# Side-chain swaps in a minibinder against an Ignicoccus DUF6884 protein

The target, a DUF6884 domain-containing protein from Ignicoccus or possibly one domain of it: MNGLVITNCTKRKRSFRGPAKEIYMGSVRNLFRLAEEMGLHCYVLSAKYGLIRCDETIEPYDSYVKDLNEMELIELKEKVRRRCNEVRGPWDLVITNLSSSYAPLLDCEIVTERALIIGTRPPKLSSSQEVAYSFKTLGERNKLLGNVRELLSNLLSS

The starting design, a 64-residue minibinder: MPRSRDVRFVLYEAGGEEYLAVIVTVRDRDGRTIRIRNRIRYTPDTTDAEIRRMRLAALRAARR

A model of the two together, with the target as the first chain:
């Protein structure tokens, strides 16, 4: 299976330099684990670094997309665009976990057969089958991420 | 607000191709949603059986 996971960064981060997947805290780690177990390509959409692989070494940071001014947002979009060729596809499966502030930044002409979307605002994707789960609170998002294998199983067995 | 299920069909064009999509939206009493969208290419050769399979797959995905 040729698959892709893209998730936005978390606000809570470890305080040491290291691989992105080891820096971001919380339920997003369920996605990192899933990607490793299934051999999926894994990317983080970072408010500071743009689109990065989950295994890239980064410095911890305190940026949040809602705190960016207009020029900073333009610069972030350009950082994301520089790596769009790495995520364009086509894929068999794309999993996204993007809040409404981050979803619009992912404008990479991504093509996939199936998409599992965790987030109220879907990113721009071209897909044949997709399932989107909304959330209103961090707790609801954490519950969805804790059950991500079940959500994926539902998509794949349909 | 009680839990609800909405099923819609949409015929549309994208990239020079015509598509038939089924959209199933499940809403819980808190307004959280599960949205399923399956599509197939829609041509004169598209069969009722293909449309039925697409719809049934979406309905299965909507179950919890």
């Amino acid at each position: 299976m040729n698959g892709l996971v893209i998730t936005n960064c978390t606000k809570r981060k470890r305080s040491f330099r290291g691989p992105a997947k080891e820096i971001y805290m919380g339920s997003v780690r369920n996605l990192f684990r899933l990607a490793e177990e299934m051999g999926l390509h894994c990317y983080v959409l970072s408010a500071k670094y743009g689109l990065i692989r989950c295994d890239e070494t980064i410095e911890p940071y305190d940026s949040y997309v809602k705190d960016l001014n207009e020029m900073e947002l333009i610069e972030l979009k350009e950082k994301v665009r520089r790596r769009c060729n790495e995520v364009r596809g086509p894929w068999d499966l794309v999993i996204t976990n993007l809040s409404s502030s981050y979803a619009p930044l992912l404008d990479c002409e991504i093509v996939t057969e199936r998409a599992l979307i965790i987030g109220t605002r879907p990113p721009k994707l071209s897909s044949s089958q997709e399932v989107a789960y909304s959330f209103k609170t961090l707790g609801e998002r954490n519950k969805l991420l804790g059950n991500v294998r079940e959500l994926l199983s539902n998509l794949l067995s349909s | 607000m009680p839990r609800s299920r909405d099923v819609r069909f949409v015929l549309y064009e994208a990239g020079g191709e015509e598509y038939l999509a089924v959209i199933v939206t499940v809403r819980d009493r808190d307004g959280r949603t599960i949205r399923i969208r399956n599509r197939i290419r829609y041509t004169p050769d598209t069969t009722d059986a293909e449309i039925r399979r697409m719809r049934l797959a979406a309905l299965r995905a909507a179950r919890r």

In the starting model, the binder's third strand lay antiparallel to target residues S128 to S134. Binder residues T33, R35, R37 and R39 formed backbone hydrogen bonds with target residues S134, A132, E130 and S128, respectively. Between these rungs, binder I34, I36 and N38 rested against target Y133, V131 and Q129. Binder R32 met target E140 at one end of the strand, and the binder's helix passed near the target's last residue, S158.

All structures and effects here came from computation, and none was confirmed by experiment. Each mutant was built from the best design up to that point, called the working design, and compared with it. Swapped positions always belong to the binder.

## D to N at position 30

Swapping D to N at position 30 left the predicted binding essentially unchanged. D30 sat in a loop and only grazed target K136, and N30 had no lasting contact, although binder R64 settled against target N154 elsewhere. The negative charge apparently contributed little here, and the swap was not kept.

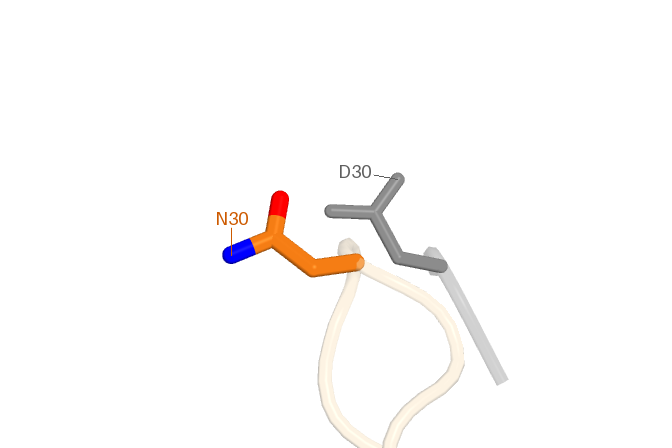
D to N at position 30, with the old binder laid onto the new pose and no target residue near enough to draw; close-ups show old side chains in gray, new ones in orange and target residues in blue. Dashes in these pictures mark polar contacts in a single prediction; the text counts only contacts that most of the models share.

## A to G at position 61

The calculation was indifferent to A to G at position 61. This helix residue had brushed target S158, and without its methyl group it made no consistent contact. So faint a touch probably offered little to lose. The working design kept A61.

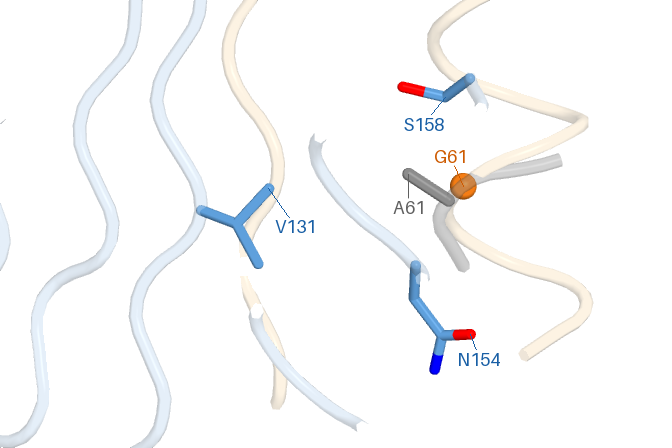
A to G at position 61, with target V131, N154 and S158.

## R to N at position 37

The swap of R to N at position 37 was predicted to weaken binding. Besides its backbone pairing, R37 had formed a salt bridge with target E130 and hydrogen bonds to the side chain and backbone of target S127. The mutant could not be placed reliably on the target. Asparagine is neutral and much shorter, so it probably could not serve both partners, and R37 stayed.

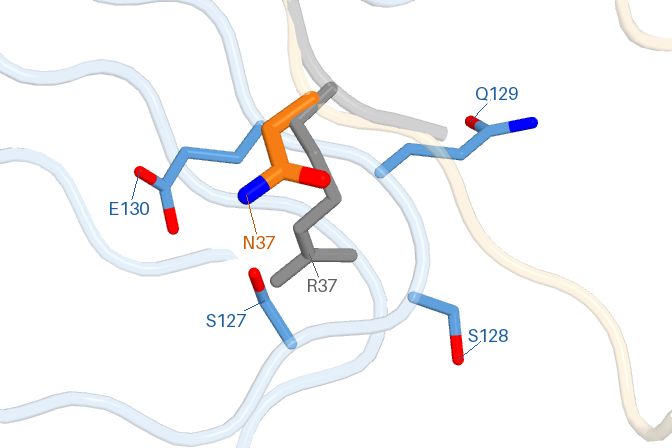
R to N at position 37, beside target S127 through E130.

## R to E at position 39

With R to E at position 39, the mutant scored far below the working design and was dropped. R39 had closed the strand pairing at target S128 while its side chain hydrogen-bonded to the backbone of target S127. No dependable complex emerged with glutamate. A carboxylate cannot normally donate a hydrogen bond, which may explain why it was a poor substitute.

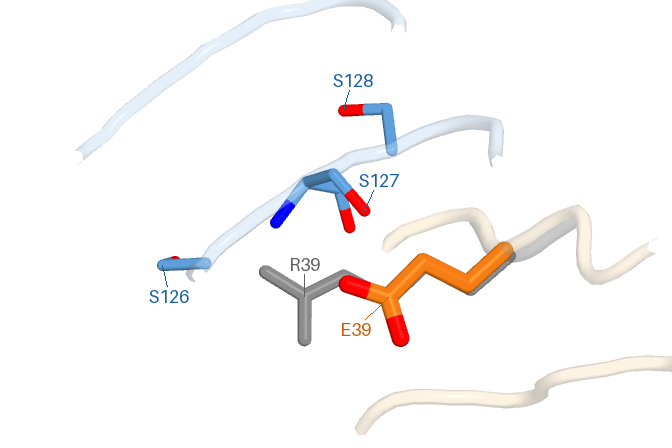
R to E at position 39, with the mutant laid onto the earlier pose near target S126, S127 and S128.

## N to L at position 38, R to L at 39 and R to V at 60

Together, N to L at position 38, R to L at 39 and R to V at 60 were strongly disfavored by the calculation. N38 had leaned on target Q129, R39 had bonded to target S127 and S128, and the helix residue R60 had skimmed target S158. With three hydrophobic replacements, the binder's placement became uncertain. This mutant could not show which swap was responsible, and none was kept.

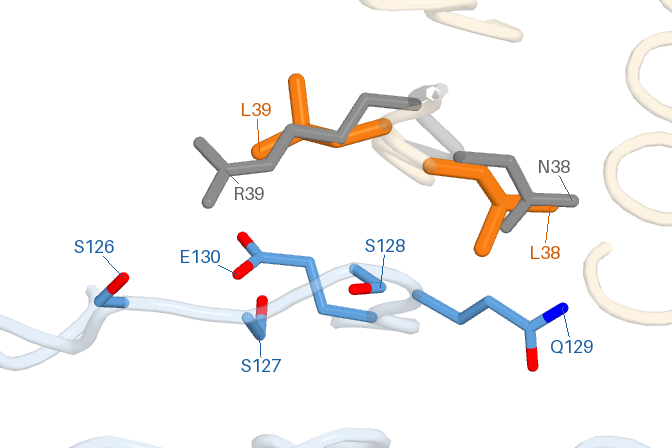
The leucine swaps at positions 38 and 39, laid onto the earlier pose beside target S126 through E130.

## T to N at position 33, N to K at 38 and A to K at 57

A mutant carrying T to N at position 33, N to K at 38 and A to K at 57 scored below the working design. N33 preserved the backbone's bonds to target S134, and K38 went from resting on target Q129 to hydrogen-bonding with it and S158. K57 lost alanine's faint touch on S158, while binder R39 gained contact with target S127.

These contacts did not explain the decline, but they showed that extra hydrogen bonds need not improve a prediction. All three swaps were discarded.

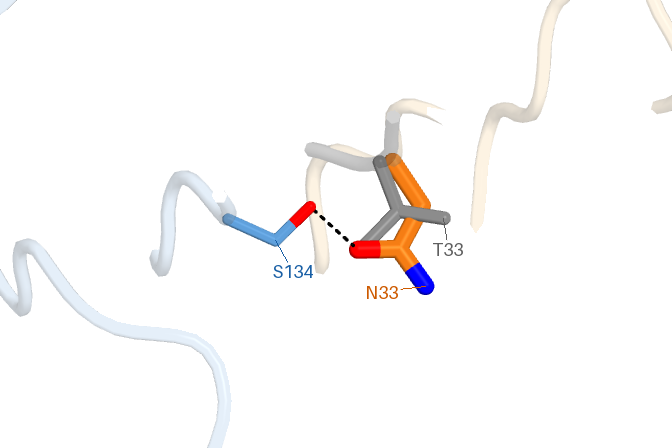
T to N at position 33, next to target S134.

## I to V at position 34, R to H at 35 and I to Q at 36

Combining I to V at position 34, R to H at 35 and I to Q at 36 was predicted to destabilize the complex severely. These residues had formed the middle of the paired strand, meeting target Y133, A132 and V131 in turn. The mutant had no trustworthy arrangement on the target and was set aside. Less hydrophobic contact may have mattered, though the three effects could not be separated.

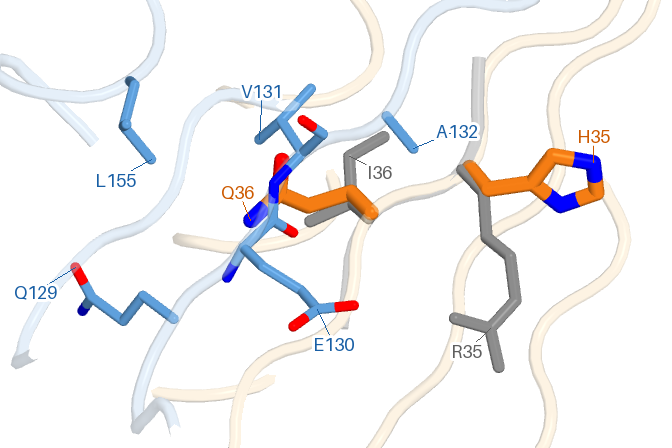
R to H at position 35 and I to Q at 36, laid onto the earlier pose with target Q129 through A132 and L155.

## I to P at position 34, R to H at 39 and R to N at 60

The calculation heavily disfavored I to P at position 34 joined with R to H at 39 and R to N at 60. The original residues had contacted target Y133, the S127–S128 loop and, marginally, S158, whereas the mutant's position was unresolved. Proline lacks a backbone NH and tends to disrupt strands, but the other swaps could also have caused the drop. The working design remained the same.

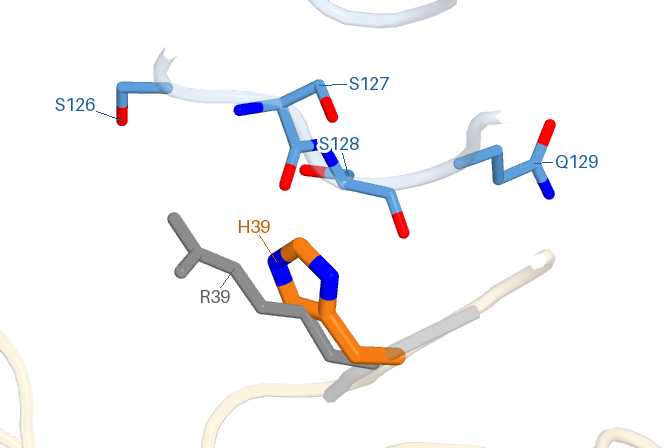
R to H at position 39, laid onto the earlier pose beside target S126 through Q129.

## T to S at position 33, R to Q at 37 and A to E at 61

T to S at position 33, R to Q at 37 and A to E at 61 together scored far below the working design. T33 had paired with target S134, R37 had held target S127 and E130, and A61 had lain just within reach of target S158. No reliable binding geometry remained. Losing the salt bridge was a plausible contributor, as with asparagine at 37, but was not isolated here. None of the swaps was retained.

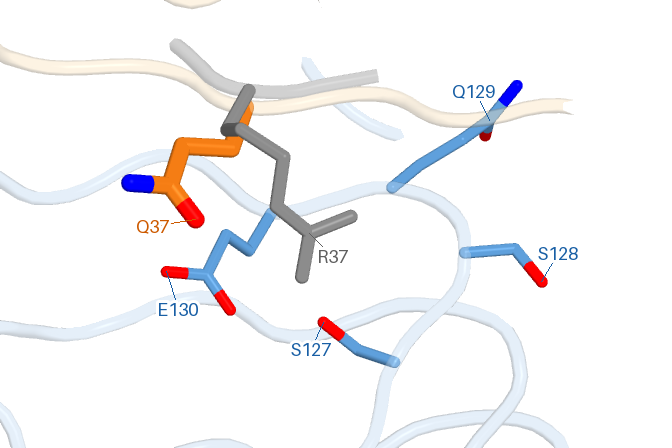
R to Q at position 37, laid onto the earlier pose near target S127 through E130.

## R to L at position 39

On its own, R to L at position 39 was predicted to weaken binding greatly. Arginine's bonds to target S127 and S128 gave way to an uncertain placement, perhaps because a hydrocarbon side chain offers no hydrogen bond to this serine-rich loop. The swap was rejected, and its effect was large enough to account for the earlier triple mutant containing it.

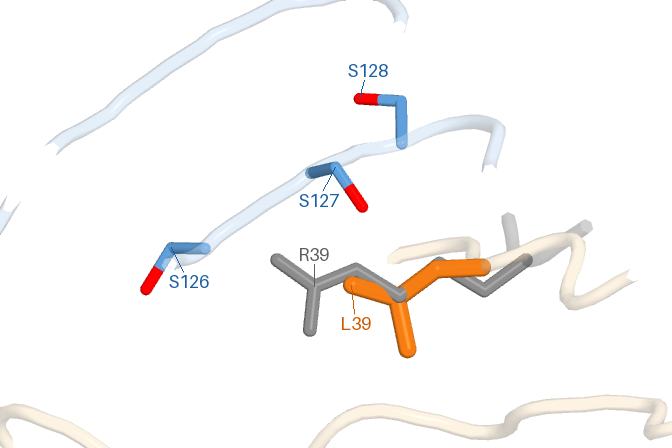
R to L at position 39, with target S126, S127 and S128.

## R to H at position 39

R to H at position 39, made alone, was also strongly disfavored by the calculation, which again found no convincing complex. Histidine can donate hydrogen bonds, but its short, rigid side chain may not reach the backbone of target S127 as arginine did. R39 stayed, and the result showed that the earlier mutant with H39 had not needed its proline to fare badly.

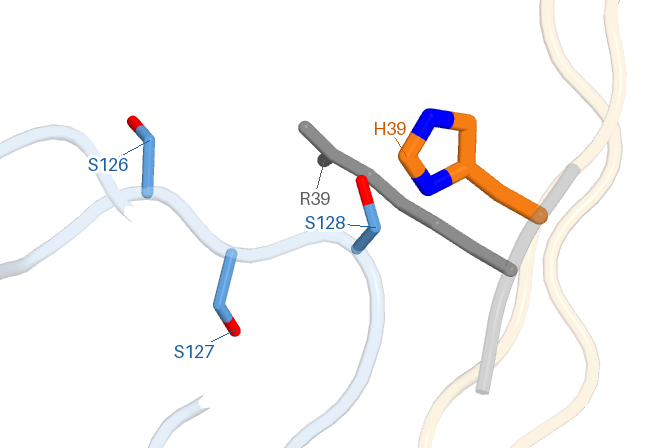
R to H at position 39, facing target S126, S127 and S128.

## I to L at position 36

The mutant with I to L at position 36 scored far below the working design. I36 had nestled against target V131, while the leucine mutant could not be positioned with confidence. The two side chains are isomers, but isoleucine branches at its beta carbon, a shape that suits strands. Shape therefore seemed to matter beyond hydrophobicity, and I36 was retained.

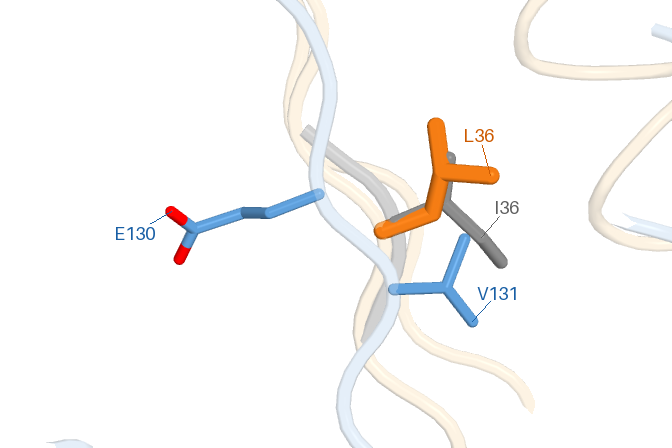
I to L at position 36, alongside target E130 and V131.

## A to L at position 61

A to L at position 61 was predicted to stabilize the complex. Where alanine had scarcely reached target S158, leucine extended from the helix to target V131, N154 and L155. Binder R64 also came to rest on N154.

The larger side chain probably covered a partly hydrophobic patch that neither alanine nor glycine could fill. This mutant became the working design.

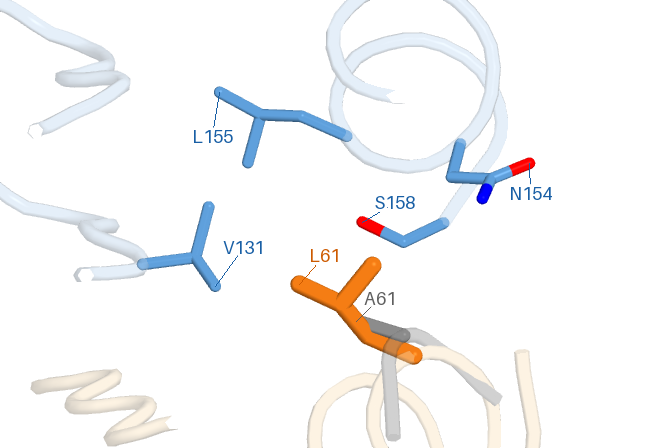
A to L at position 61, among target V131, N154, L155 and S158.

## N to F at position 38

The calculation favored N to F at position 38. Asparagine had lain against target Q129 alone, whereas the phenyl ring spanned Q129 and S158. Binder R37 lost some close packing with target E130, but the broad ring apparently more than compensated, since even polar residues offer carbon surfaces to pack against. F38 joined L61 in the working design.

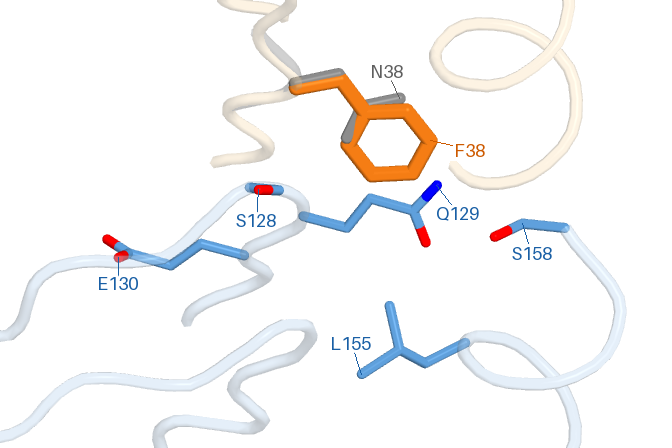
N to F at position 38, with target S128, Q129, E130, L155 and S158.

## R to N at position 32

Swapping R to N at position 32 was predicted to destabilize the complex markedly. N32 still touched target E140, as arginine had, but the binder shifted. Binder T33 lost all its hydrogen bonds to target S134 and bonded through its backbone to E140 instead. Binder I34 also met E140, and binder D28 formed a salt bridge with target K143.

The new contacts apparently did not make up for opening this end of the strand pairing. The swap was not carried forward.

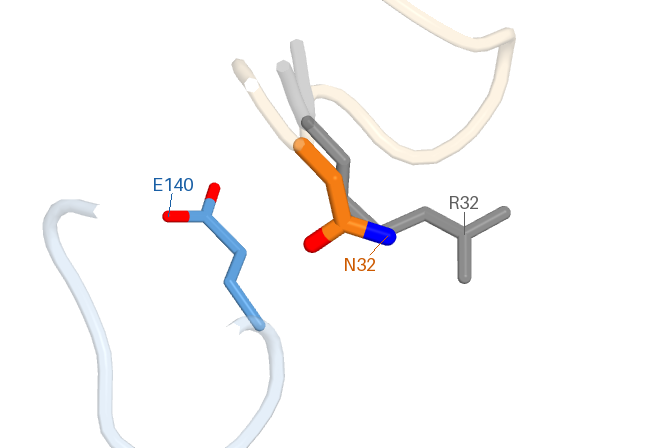
R to N at position 32, near target E140, with the old binder laid onto the new pose.

## R to N at position 32, T to V at 33 and I to K at 34

Made together, R to N at position 32, T to V at 33 and I to K at 34 were predicted to strengthen binding. N32 now hydrogen-bonded to target E140. V33 gave up the side-chain hydrogen bond that threonine had been making to target S134 but kept both bonds from its backbone. K34 lay along target V131 and Y133, where isoleucine had met only Y133.

Valine's preference for strands and lysine's long hydrocarbon stem may have held the pairing in place, though neither was tested alone. The effect of N32 thus depended on its neighbors, and all three swaps entered the working design.

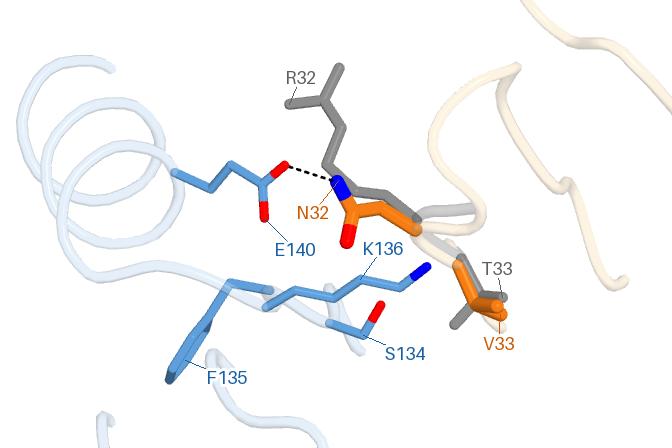
R to N at position 32 and T to V at 33, with target S134, F135, K136 and E140.

## D to R at position 30

D to R at position 30 scored about level with the working design. By this stage, D30 made a backbone hydrogen bond to target K136 and sat near the like charge of target E140. R30 formed a salt bridge with E140 but lacked the bond to K136. The two changes may have offset each other, or this loop may simply have mattered little, as the asparagine swap suggested. D30 stayed.

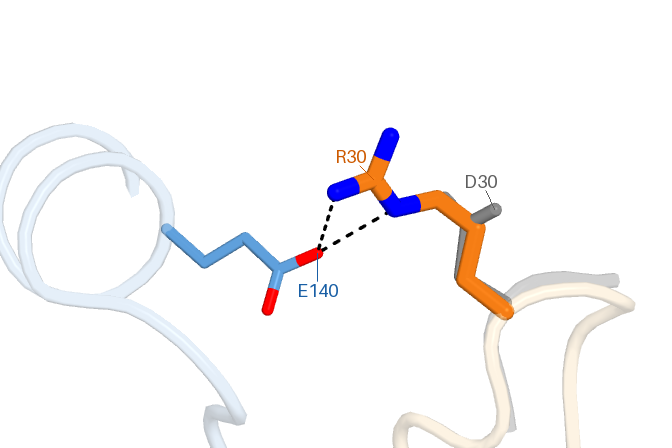
D to R at position 30, beside target E140.

## I to V at position 36

I to V at position 36 made no clear difference to the predicted binding. Valine sat against target V131 just as isoleucine had. It is smaller but also beta-branched, which supported the inference that branching mattered more than size, although leucine had been tried in an earlier design. The working design kept I36.

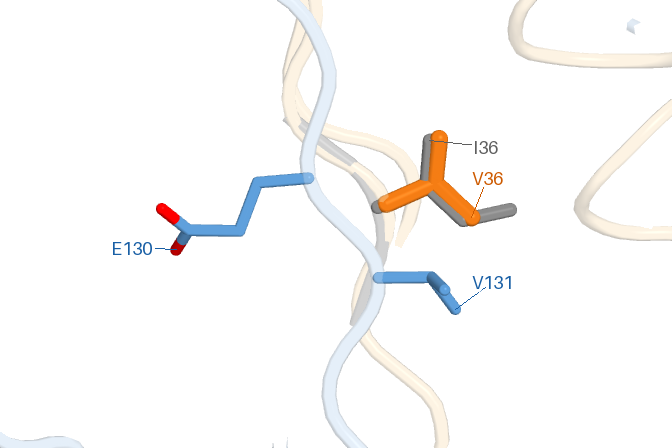
I to V at position 36, next to target E130 and V131.

## G to Y at position 31, R to Q at 39 and R to S at 64

The combination of G to Y at position 31, R to Q at 39 and R to S at 64 was disfavored by the calculation. Y31, like glycine, only grazed target K136. Q39 preserved the bond to the backbone of target S127 and the contacts with S128, but lost a hydrogen bond that R39 had been making to S126. S64 still touched target N154, without arginine's hydrogen bonds to the N154 backbone and to S157.

The shorter side chains at 39 and 64 plausibly contributed, but no single swap could be blamed, and none was kept.

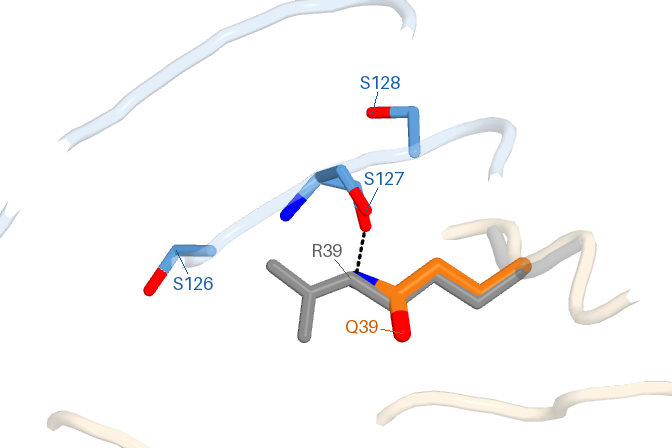
R to Q at position 39, with target S126, S127 and S128.

## The resulting design

The best design overall carried N32, V33, K34, F38 and L61. It scored far above the starting design, and its interface was predicted with confidence.

Its sequence: MPRSRDVRFVLYEAGGEEYLAVIVTVRDRDGNVKRIRFRIRYTPDTTDAEIRRMRLAALRLARR

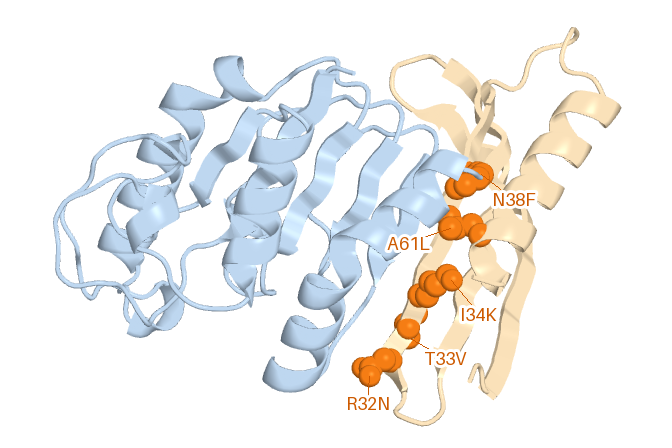
The whole final complex, with the target in pale blue, the binder in pale orange and side chains that differ from the start as orange spheres.

## What this target wants from a binder

The predictions favored a strand paired with target S128 to S134 through the backbone of binder positions 33, 35, 37 and 39. They preferred arginine at 37, reaching target S127 and E130, and at 39, where a long hydrogen-bond donor could meet target S126 and S127. Position 36 suited a beta-branched hydrophobic residue, isoleucine or valine, against target V131.

Computed gains came from an aromatic ring at 38 across target Q129 and S158, and from leucine at 61 against target V131, N154 and L155. N32, V33 and K34 were favored as a set. R64 added hydrogen bonds to target N154 and S157, though its value was never isolated, and the charge at position 30 made little difference.

The calculations argued against glutamate, leucine or histidine at 39, asparagine at 37, leucine at 36, and asparagine at 32 without its accompanying swaps. Overall, they favored keeping the strand pairing intact while extending side chains onto the target surface beside it.